# Refining a nanobody against a DUF2969 protein

The target was a DUF2969 domain-containing protein from Lactobacillaceae, and the binder was a 121-residue nanobody. All structures and outcomes described here were computed, and none came from an experiment.

Target sequence: MARREKNVEIFEEEKMVNGNIVLELKTEKNELGSVRQDGNRFVVLLPNGETFKASSQKEAINILIRDYHLHRVN

Starting design: QLQLVETGGGLVKPGGSLRLSCVVSGFTVGDYDMAWVRQAPGKELEWVSSISDGGGSTYYEDSVKGRFTISTDNAKNTLYLQMSSLKPEDTAVYYCAREKNISGVSYLYHWGQGTQVTVSS

Here is the predicted structure of the unmutated complex.
Amino acid sequence: MARREKNVEIFEEEKMVNGNIVLELKTEKNELGSVRQDGNRFVVLLPNGETFKASSQKEAINILIRDYHLHRVN
Amino acid sequence: QLQLVETGGGLVKPGGSLRLSCVVSGFTVGDYDMAWVRQAPGKELEWVSSISDGGGSTYYEDSVKGRFTISTDNAKNTLYLQMSSLKPEDTAVYYCAREKNISGVSYLYHWGQGTQVTVSS
């Protein structure tokens, strides 16, 4: 059974944007998108401009990572 | 403020043992999939071991299986790597990180500073 054969380093940066803390995720070469807290929800912003809402930061980060995985180079 | 701090590295002779600790603040260690990874000088990052959120599943790279044990202690908010039967090829900087694994790809998305392990006569 295949094990973890490839590692992808993701870097997190916190930024202050218009008074809000925004968590940006990226690799060395590509952006994954960002997460900001909006009350009890987390707003995910993808590189293509789409947004999603999540109930936790963990869920929000998982959305970014899964989207990157699915749209990674063919 | 999210922080992961690795400790417990050092110089050890072949066949020796070390326990690495990753003390976590800013999140609960048991709520996330967590990994130990390592990097020897001039080499690519190598995944070593993972533990699923909730502690239900553990995973090991083939070369460390049977020698290393990953665990968590939620009361101390700490991730551990118990290393035994250490070999010179285990020499590396060891990092803990939050992990998301998808189809054998390990996405590592919050890193500690690392702790040096040197296995040498």

Numbering runs sequentially along each chain and follows no antibody scheme.

The nanobody engaged mainly through CDR3, its third binding loop. Its Gly104, Ser106 and Leu108 paired backbone to backbone with the target between Glu5 and Ile10, while its Lys100, Ile102, Tyr107 and Tyr109 lay against the helical surface around target Ile65. Binder Trp47, Ser50 and Glu99 surrounded target Arg4, a loop residue.

## Mutant 1: positions 102 and 107

Binder isoleucine 102 was changed to methionine and tyrosine 107 to tryptophan. Ile102 had touched target Ile65, Arg66 and His69. Tyr107 had nestled among target Val8, Ile10, Ile65, Tyr68 and His69, hydrogen bonding to the last.

The pair greatly weakened predicted affinity and was discarded. No reliable binding geometry emerged. Tryptophan may have been too bulky for the tyrosine's site, but neither mutation was tested alone.

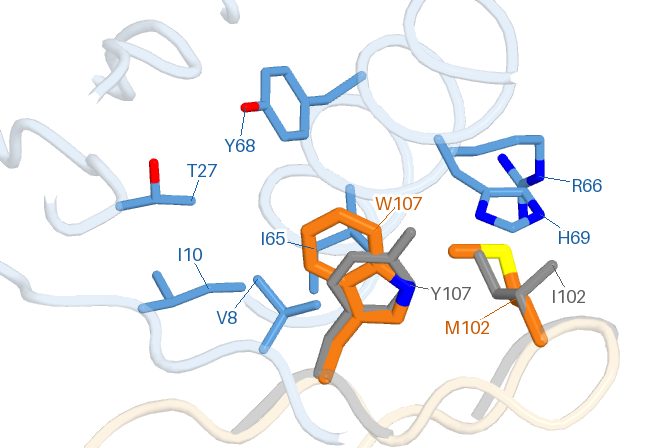
Tyrosine 107 to tryptophan and isoleucine 102 to methionine near target Ile65 and His69, with old side chains gray, new ones orange and target residues blue. In every panel, a dashed line is a polar contact in that particular model; a bond that most other predictions lack is treated as absent in the text.

## Mutant 2: positions 31 and 109

Binder aspartate 31 was changed to glutamine and tyrosine 109 to arginine. Asp31 had made a backbone hydrogen bond with target Lys58, and Tyr109 had covered target Ile10, Ile61 and Ile65.

When the binder carried both, its expected affinity fell sharply, and neither was kept. The complex could not be modelled with confidence. Placing a charged arginine among isoleucines was one plausible cost.

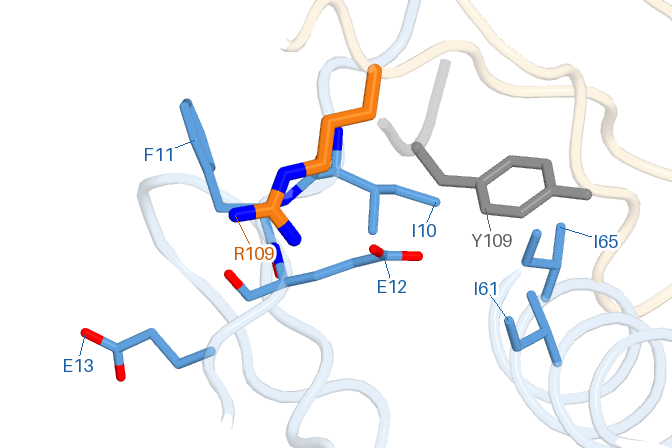
Tyrosine 109 to arginine, overlaid on the earlier pose, near target Ile10, Ile61 and Ile65.

## Mutant 3: positions 99 and 102

Binder glutamate 99 and isoleucine 102 were both changed to leucine. Glu99 had formed a salt bridge with target Arg4, and Ile102 had rested on target Ile65, Arg66 and His69.

So edited, the binder was predicted to bind far less strongly and was set aside. Its placement was uncertain. Removing the charge opposite Arg4 seemed a likelier cause than exchanging similar hydrophobic residues.

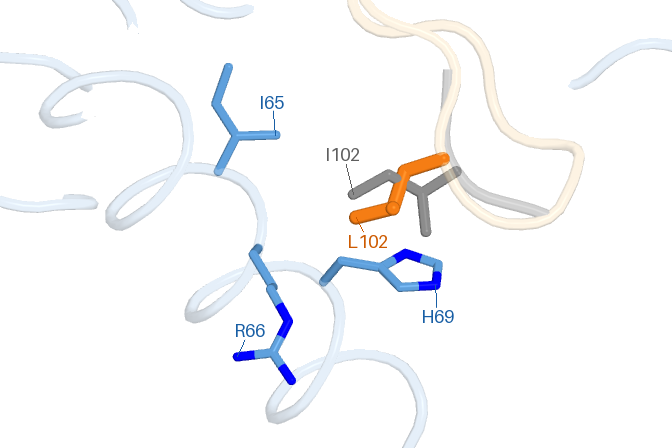
Isoleucine 102 to leucine near target Ile65, Arg66 and His69.

## Mutant 4: positions 105 and 106

Binder valine 105 was changed to glutamine and serine 106 to tyrosine. Val105 had touched target Lys6 and His69. Ser106 had lain against target Asn7 while pairing with the backbone of Lys6 and Val8.

The combination was a heavy loser in predicted binding and was dropped. No dependable pose was found. Larger side chains may have kept the paired backbones apart.

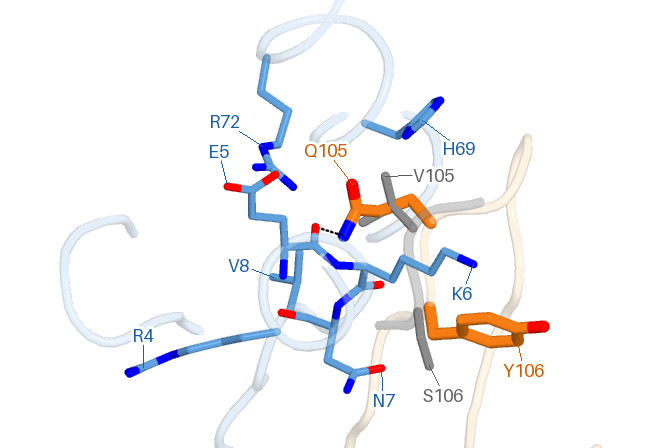
Serine 106 to tyrosine and valine 105 to glutamine near target Lys6, Asn7, Val8 and His69.

## Mutant 5: positions 103 and 109

Binder serine 103 and tyrosine 109 were both changed to glutamate. Ser103 had only grazed target His69, whereas Tyr109 had covered target Ile10, Ile61 and Ile65.

Under these mutations, computed affinity went down steeply, and the starting design stood. The new contacts could not be assigned. As in mutant 2, a charge at 109 probably suited the hydrophobic patch poorly, although Glu103 may have contributed.

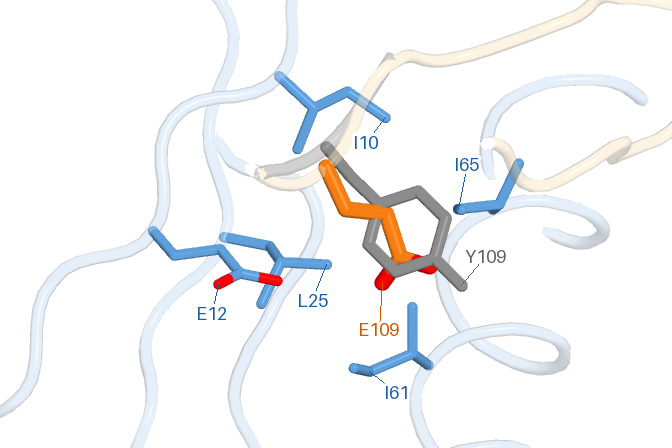
Tyrosine 109 to glutamate, overlaid on the earlier pose, near target Ile10, Ile61 and Ile65.

## Mutant 6: positions 59 and 107

Binder tyrosine 59, in CDR2, was changed to glutamate and tyrosine 107 to leucine. Tyr59 had scarcely reached target Arg4, while Tyr107 had spanned the target's strand and helix.

This mutant was predicted to perform far worse than the best design so far and was rejected. It had no trustworthy pose. Leucine lacks the ring and hydroxyl of Tyr107, so both packing and the bond to target His69 may have suffered.

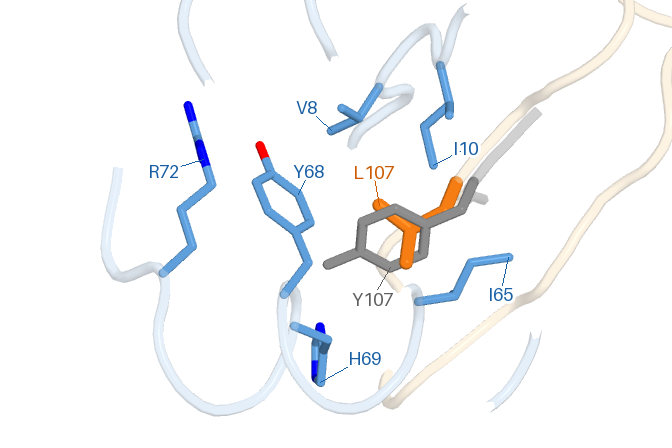
Tyrosine 107 to leucine near target Val8, Ile10, Tyr68 and His69.

## Mutant 7: positions 100 and 106

Binder lysine 100 was changed to arginine and serine 106 to alanine. Lys100 had touched target Asn62 and Ile65, close to the like charge of Arg66. Ser106 had paired with the target strand.

The mutations severely weakened predicted affinity and were not retained. With the geometry uncertain, contacts offered no explanation. Arginine preserves the positive charge, and alanine can still form backbone hydrogen bonds.

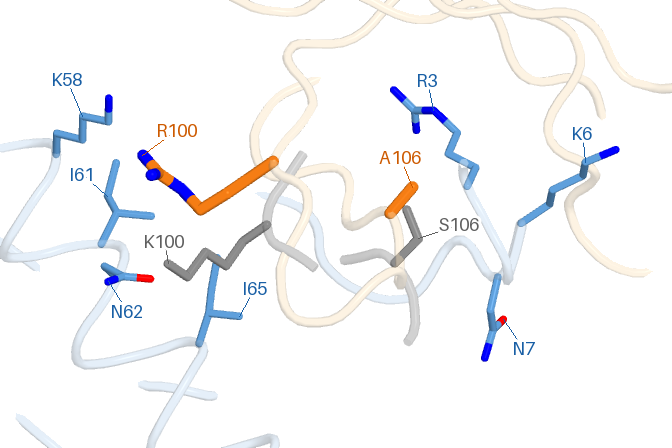
Serine 106 to alanine and lysine 100 to arginine near target Lys6, Asn7, Asn62 and Ile65.

## Mutant 8: position 32

Binder tyrosine 32, in CDR1, was changed to glycine. The tyrosine had leaned on target Lys58.

When the binder carried this mutation, its predicted affinity rose, making it the best design so far. Gly32 hardly reached Lys58, and binder Asp53 lost its salt bridge to that residue, while binder Asn101 gained a hydrogen bond to the backbone of target Arg3. Removing the ring may have let the loops settle differently, but the contacts did not clearly explain the gain.

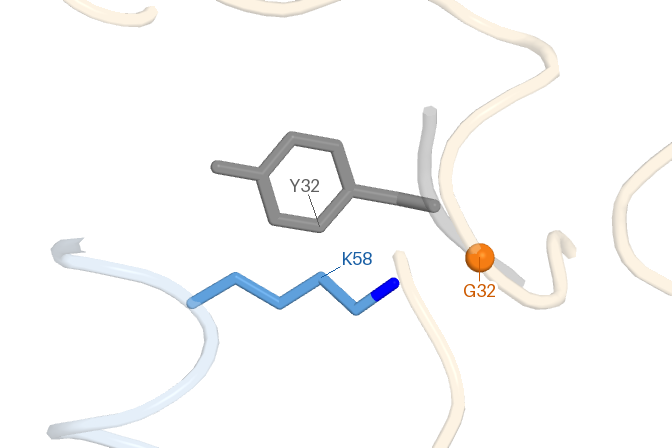
Tyrosine 32 to glycine near target Lys58.

## Mutant 9: position 102

In the Gly32 design, binder isoleucine 102 was changed to phenylalanine. In that model, Ile102 had rested only on target His69.

With this change, the nanobody was expected to bind much less strongly, so isoleucine stayed. Phe102 reached target Ile65, Arg66 and His69, but the binder shifted. Its Ser50 and Glu99 lost their bonds to target Arg4, its Val37 and Leu45 moved against target Ile10, and its Glu44 approached the like charge of target Glu28. The ring apparently gained local packing at the expense of the wider fit.

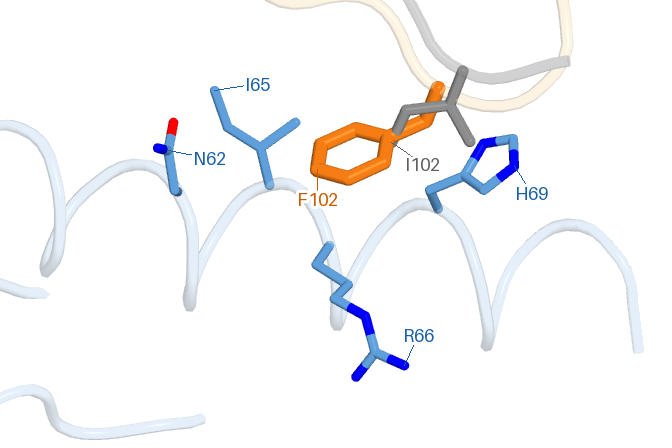
Isoleucine 102 to phenylalanine near target Ile65, Arg66 and His69.

## Mutant 10: position 109

Binder tyrosine 109, which had covered target Ile10, Ile61 and Ile65, was changed to histidine.

Histidine lost by a wide margin in predicted binding and was discarded. No convincing complex emerged. Together with the arginine and glutamate mutants, this isolated change suggested that the patch needed a large, mostly nonpolar surface, which a smaller polar ring could not supply.

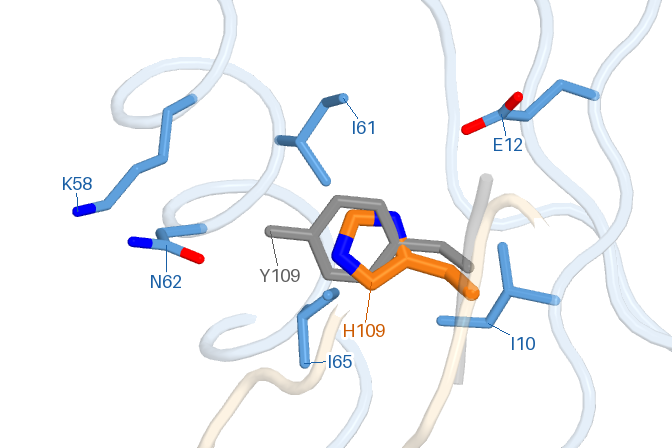
Tyrosine 109 to histidine, overlaid on the earlier pose, near target Ile10, Ile61 and Ile65.

## Mutant 11: position 99

Binder glutamate 99, the salt bridge partner of target Arg4, was changed to valine.

Under this mutation, modelled affinity dropped sharply, so glutamate was retained. Val99 made no consistent contact. Binder Lys100 left target Asn62, and binder Asn101 and Gly104 lost their hydrogen bonds to target Arg3 and Glu5. Binder Trp47 gained contact with target Asn7, but binder Arg98 neared the like charge of target Lys58. The salt bridge probably helped hold the target's loop in place.

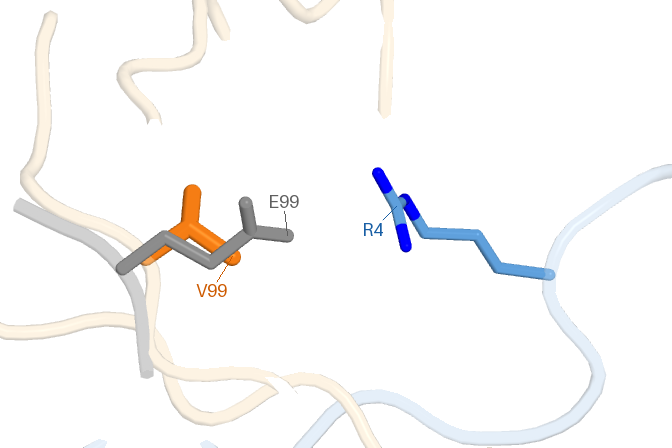
Glutamate 99 to valine near target Arg4.

## Mutant 12: positions 59 and 100

Binder tyrosine 59 was changed to glutamate and lysine 100 to histidine. In the Gly32 design, Tyr59 had touched target Arg3, and Lys100 had lain on target Asn62 and Ile65, near Arg66.

The mutant was predicted to outperform the best design so far and replaced it. Glu59 formed a salt bridge with target Arg4, and His100 kept the helix contacts without the like-charge pairing. Binder Leu45 gained a backbone hydrogen bond with target Asn7, while binder Asn101 lost its bond to Arg3. Either mutation could have helped by better matching the target's positive charges. The result also pointed to Leu107 as the likelier problem in mutant 6.

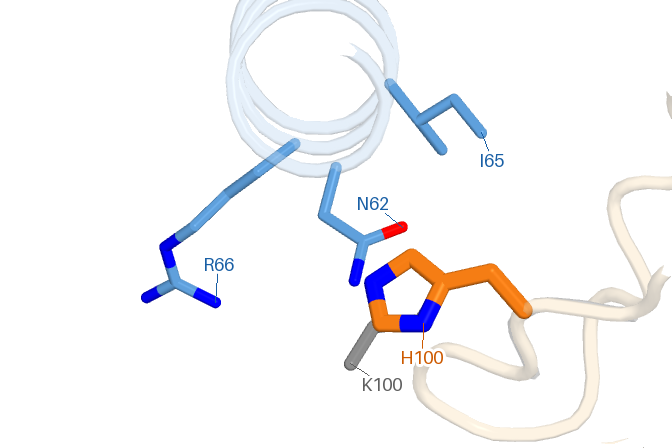
Lysine 100 to histidine near target Asn62, Ile65 and Arg66.

## Mutant 13: positions 101 and 102

Building on mutant 12, binder asparagine 101 was changed to isoleucine and isoleucine 102 to leucine. Asn101 had only brushed target Arg3 and Arg4, and Ile102 had touched target Ile65, Arg66 and His69.

The pair improved predicted affinity, and both mutations were carried forward. Ile101 settled against Arg4, Leu102 preserved the helix contacts, and binder Val105 gained contact with target Val8. Nonpolar packing along the arginine side chain may have helped, although the mutations were not separated. Tolerance of Leu102 here further implicated the loss of Glu99 in mutant 3.

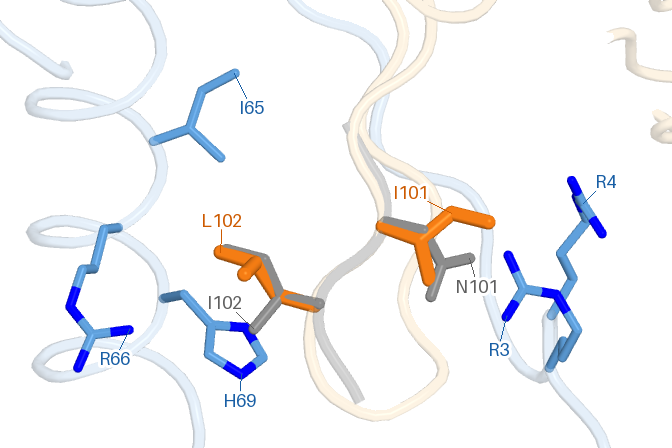
Isoleucine 102 to leucine and asparagine 101 to isoleucine near target Arg4, Ile65, Arg66 and His69.

## Mutant 14: position 110

Binder histidine 110 was changed to threonine. The histidine had lain against target Glu12 and hydrogen bonded to it through both backbone and side chain.

With threonine in place, expected affinity held roughly steady, and mutant 13 remained the best design so far. Thr110 kept the hydrogen bonds but lost the packing, and binder Arg98 lost contact with target Lys58. Hydrogen bonding seemed to matter more here than the ring.

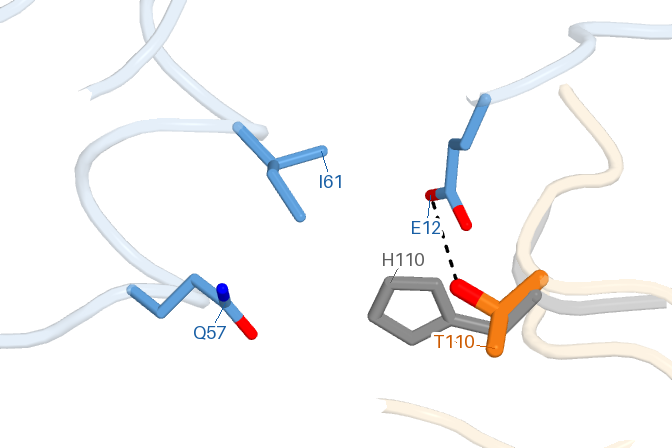
Histidine 110 to threonine near target Glu12, Gln57 and Ile61.

## Mutant 15: positions 59 and 99

Binder glutamate 59 was changed to glutamine and glutamate 99 to tyrosine. Glu59 had formed salt bridges with target Arg3 and Arg4, and Glu99 with Arg4.

Edited this way, the binder was predicted to bind far more weakly and was set aside. Neither new residue held a stable contact. Binder Ile101 left Arg4, and binder Gly104 lost its backbone bond to target Glu5. Neutralizing both acids probably released the basic loop.

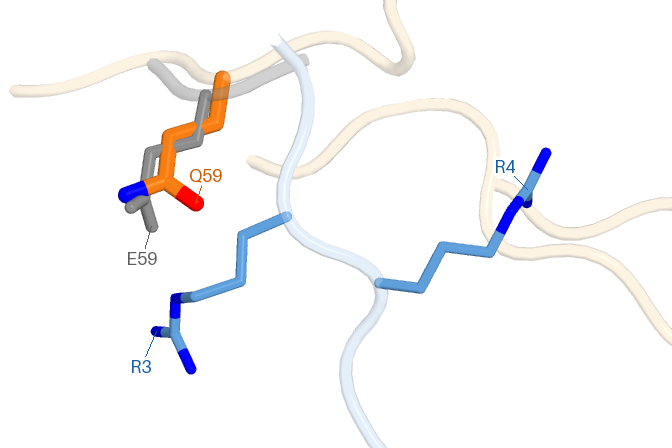
Glutamate 59 to glutamine near target Arg3 and Arg4.

## Mutant 16: positions 99 and 107

Binder glutamate 99 was changed to tryptophan and tyrosine 107 to asparagine. Glu99 had paired with target Arg4, and Tyr107 had sat between the target's strand and helix, bonded to His69.

This combination lost heavily in computed binding and was rejected. The binder could not be placed reliably. Losing either the charge or the aromatic packing might have been enough.

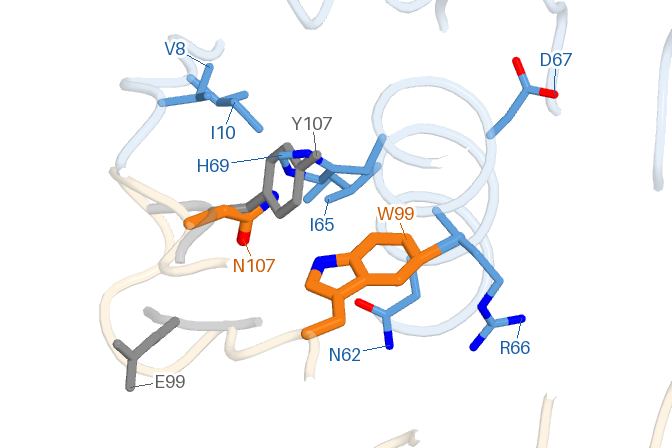
Tyrosine 107 to asparagine and glutamate 99 to tryptophan, with target Val8, Ile10, Ile65 and His69.

## Mutant 17: positions 104 and 107

Binder glycine 104 was changed to threonine and tyrosine 107 to alanine. Gly104 had paired with the backbone of target Glu5 and Lys6, and Tyr107 had touched target Val8, Ile10, Ile65, Tyr68 and His69.

Under these mutations, predicted affinity went far down, and neither was kept. The pose was unresolved. Alanine probably left the tyrosine's site empty, and threonine may have restricted a backbone shape available to glycine.

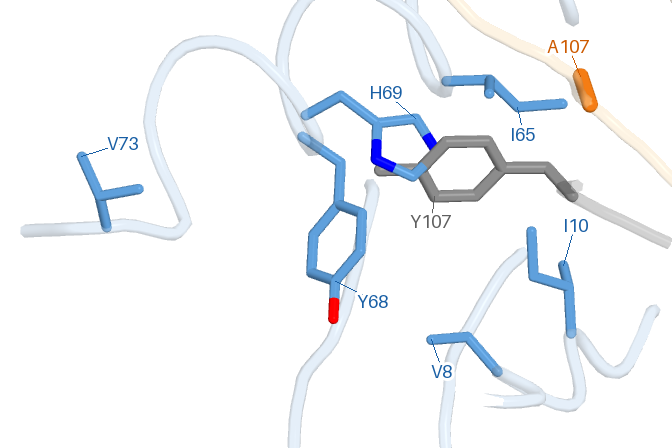
Tyrosine 107 to alanine near target Val8, Ile10, Ile65, Tyr68 and His69.

## The resulting design and the target's preferences

Mutant 13 was the best overall, with a confidently modelled interface and far better predicted binding than the start. It carried tyrosine 32 to glycine, tyrosine 59 to glutamate, lysine 100 to histidine, asparagine 101 to isoleucine and isoleucine 102 to leucine.

Final design: QLQLVETGGGLVKPGGSLRLSCVVSGFTVGDGDMAWVRQAPGKELEWVSSISDGGGSTEYEDSVKGRFTISTDNAKNTLYLQMSSLKPEDTAVYYCAREHILSGVSYLYHWGQGTQVTVSS

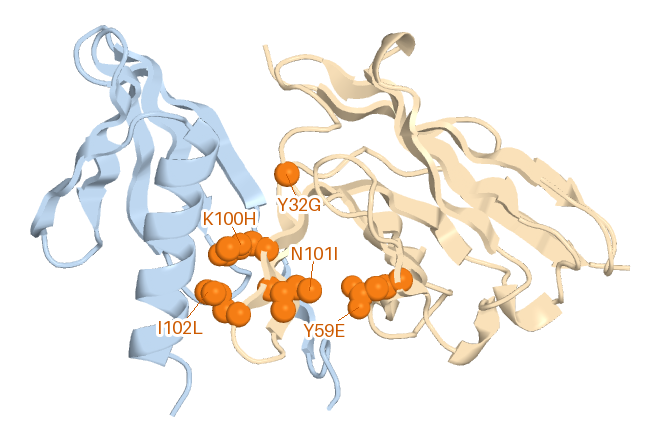
The whole final complex, with the target pale blue, the binder pale orange and side chains that differ from the start as orange spheres.

The predictions favored a CDR3 that paired with the target backbone through Gly104, Ser106 and Leu108 and laid Tyr107 and Tyr109 across the hydrophobic surface around target Ile10 and Ile65. Every replacement of either tyrosine fared poorly, although only Tyr109 was changed alone. Opposite target Arg3 and Arg4, they favored acids at binder positions 59 and 99, accompanied by nonpolar Ile101. Along the helix, they favored a largely neutral histidine at binder position 100 and leucine or isoleucine at 102. Glycine was preferred to tyrosine at 32, and either histidine or threonine could hydrogen bond from 110.

The predictions argued against removing the charge at binder position 99, putting phenylalanine at 102 or replacing Tyr109 with a charged or smaller polar residue. Less directly, they also discouraged replacing Tyr107 or enlarging residues 104 to 106.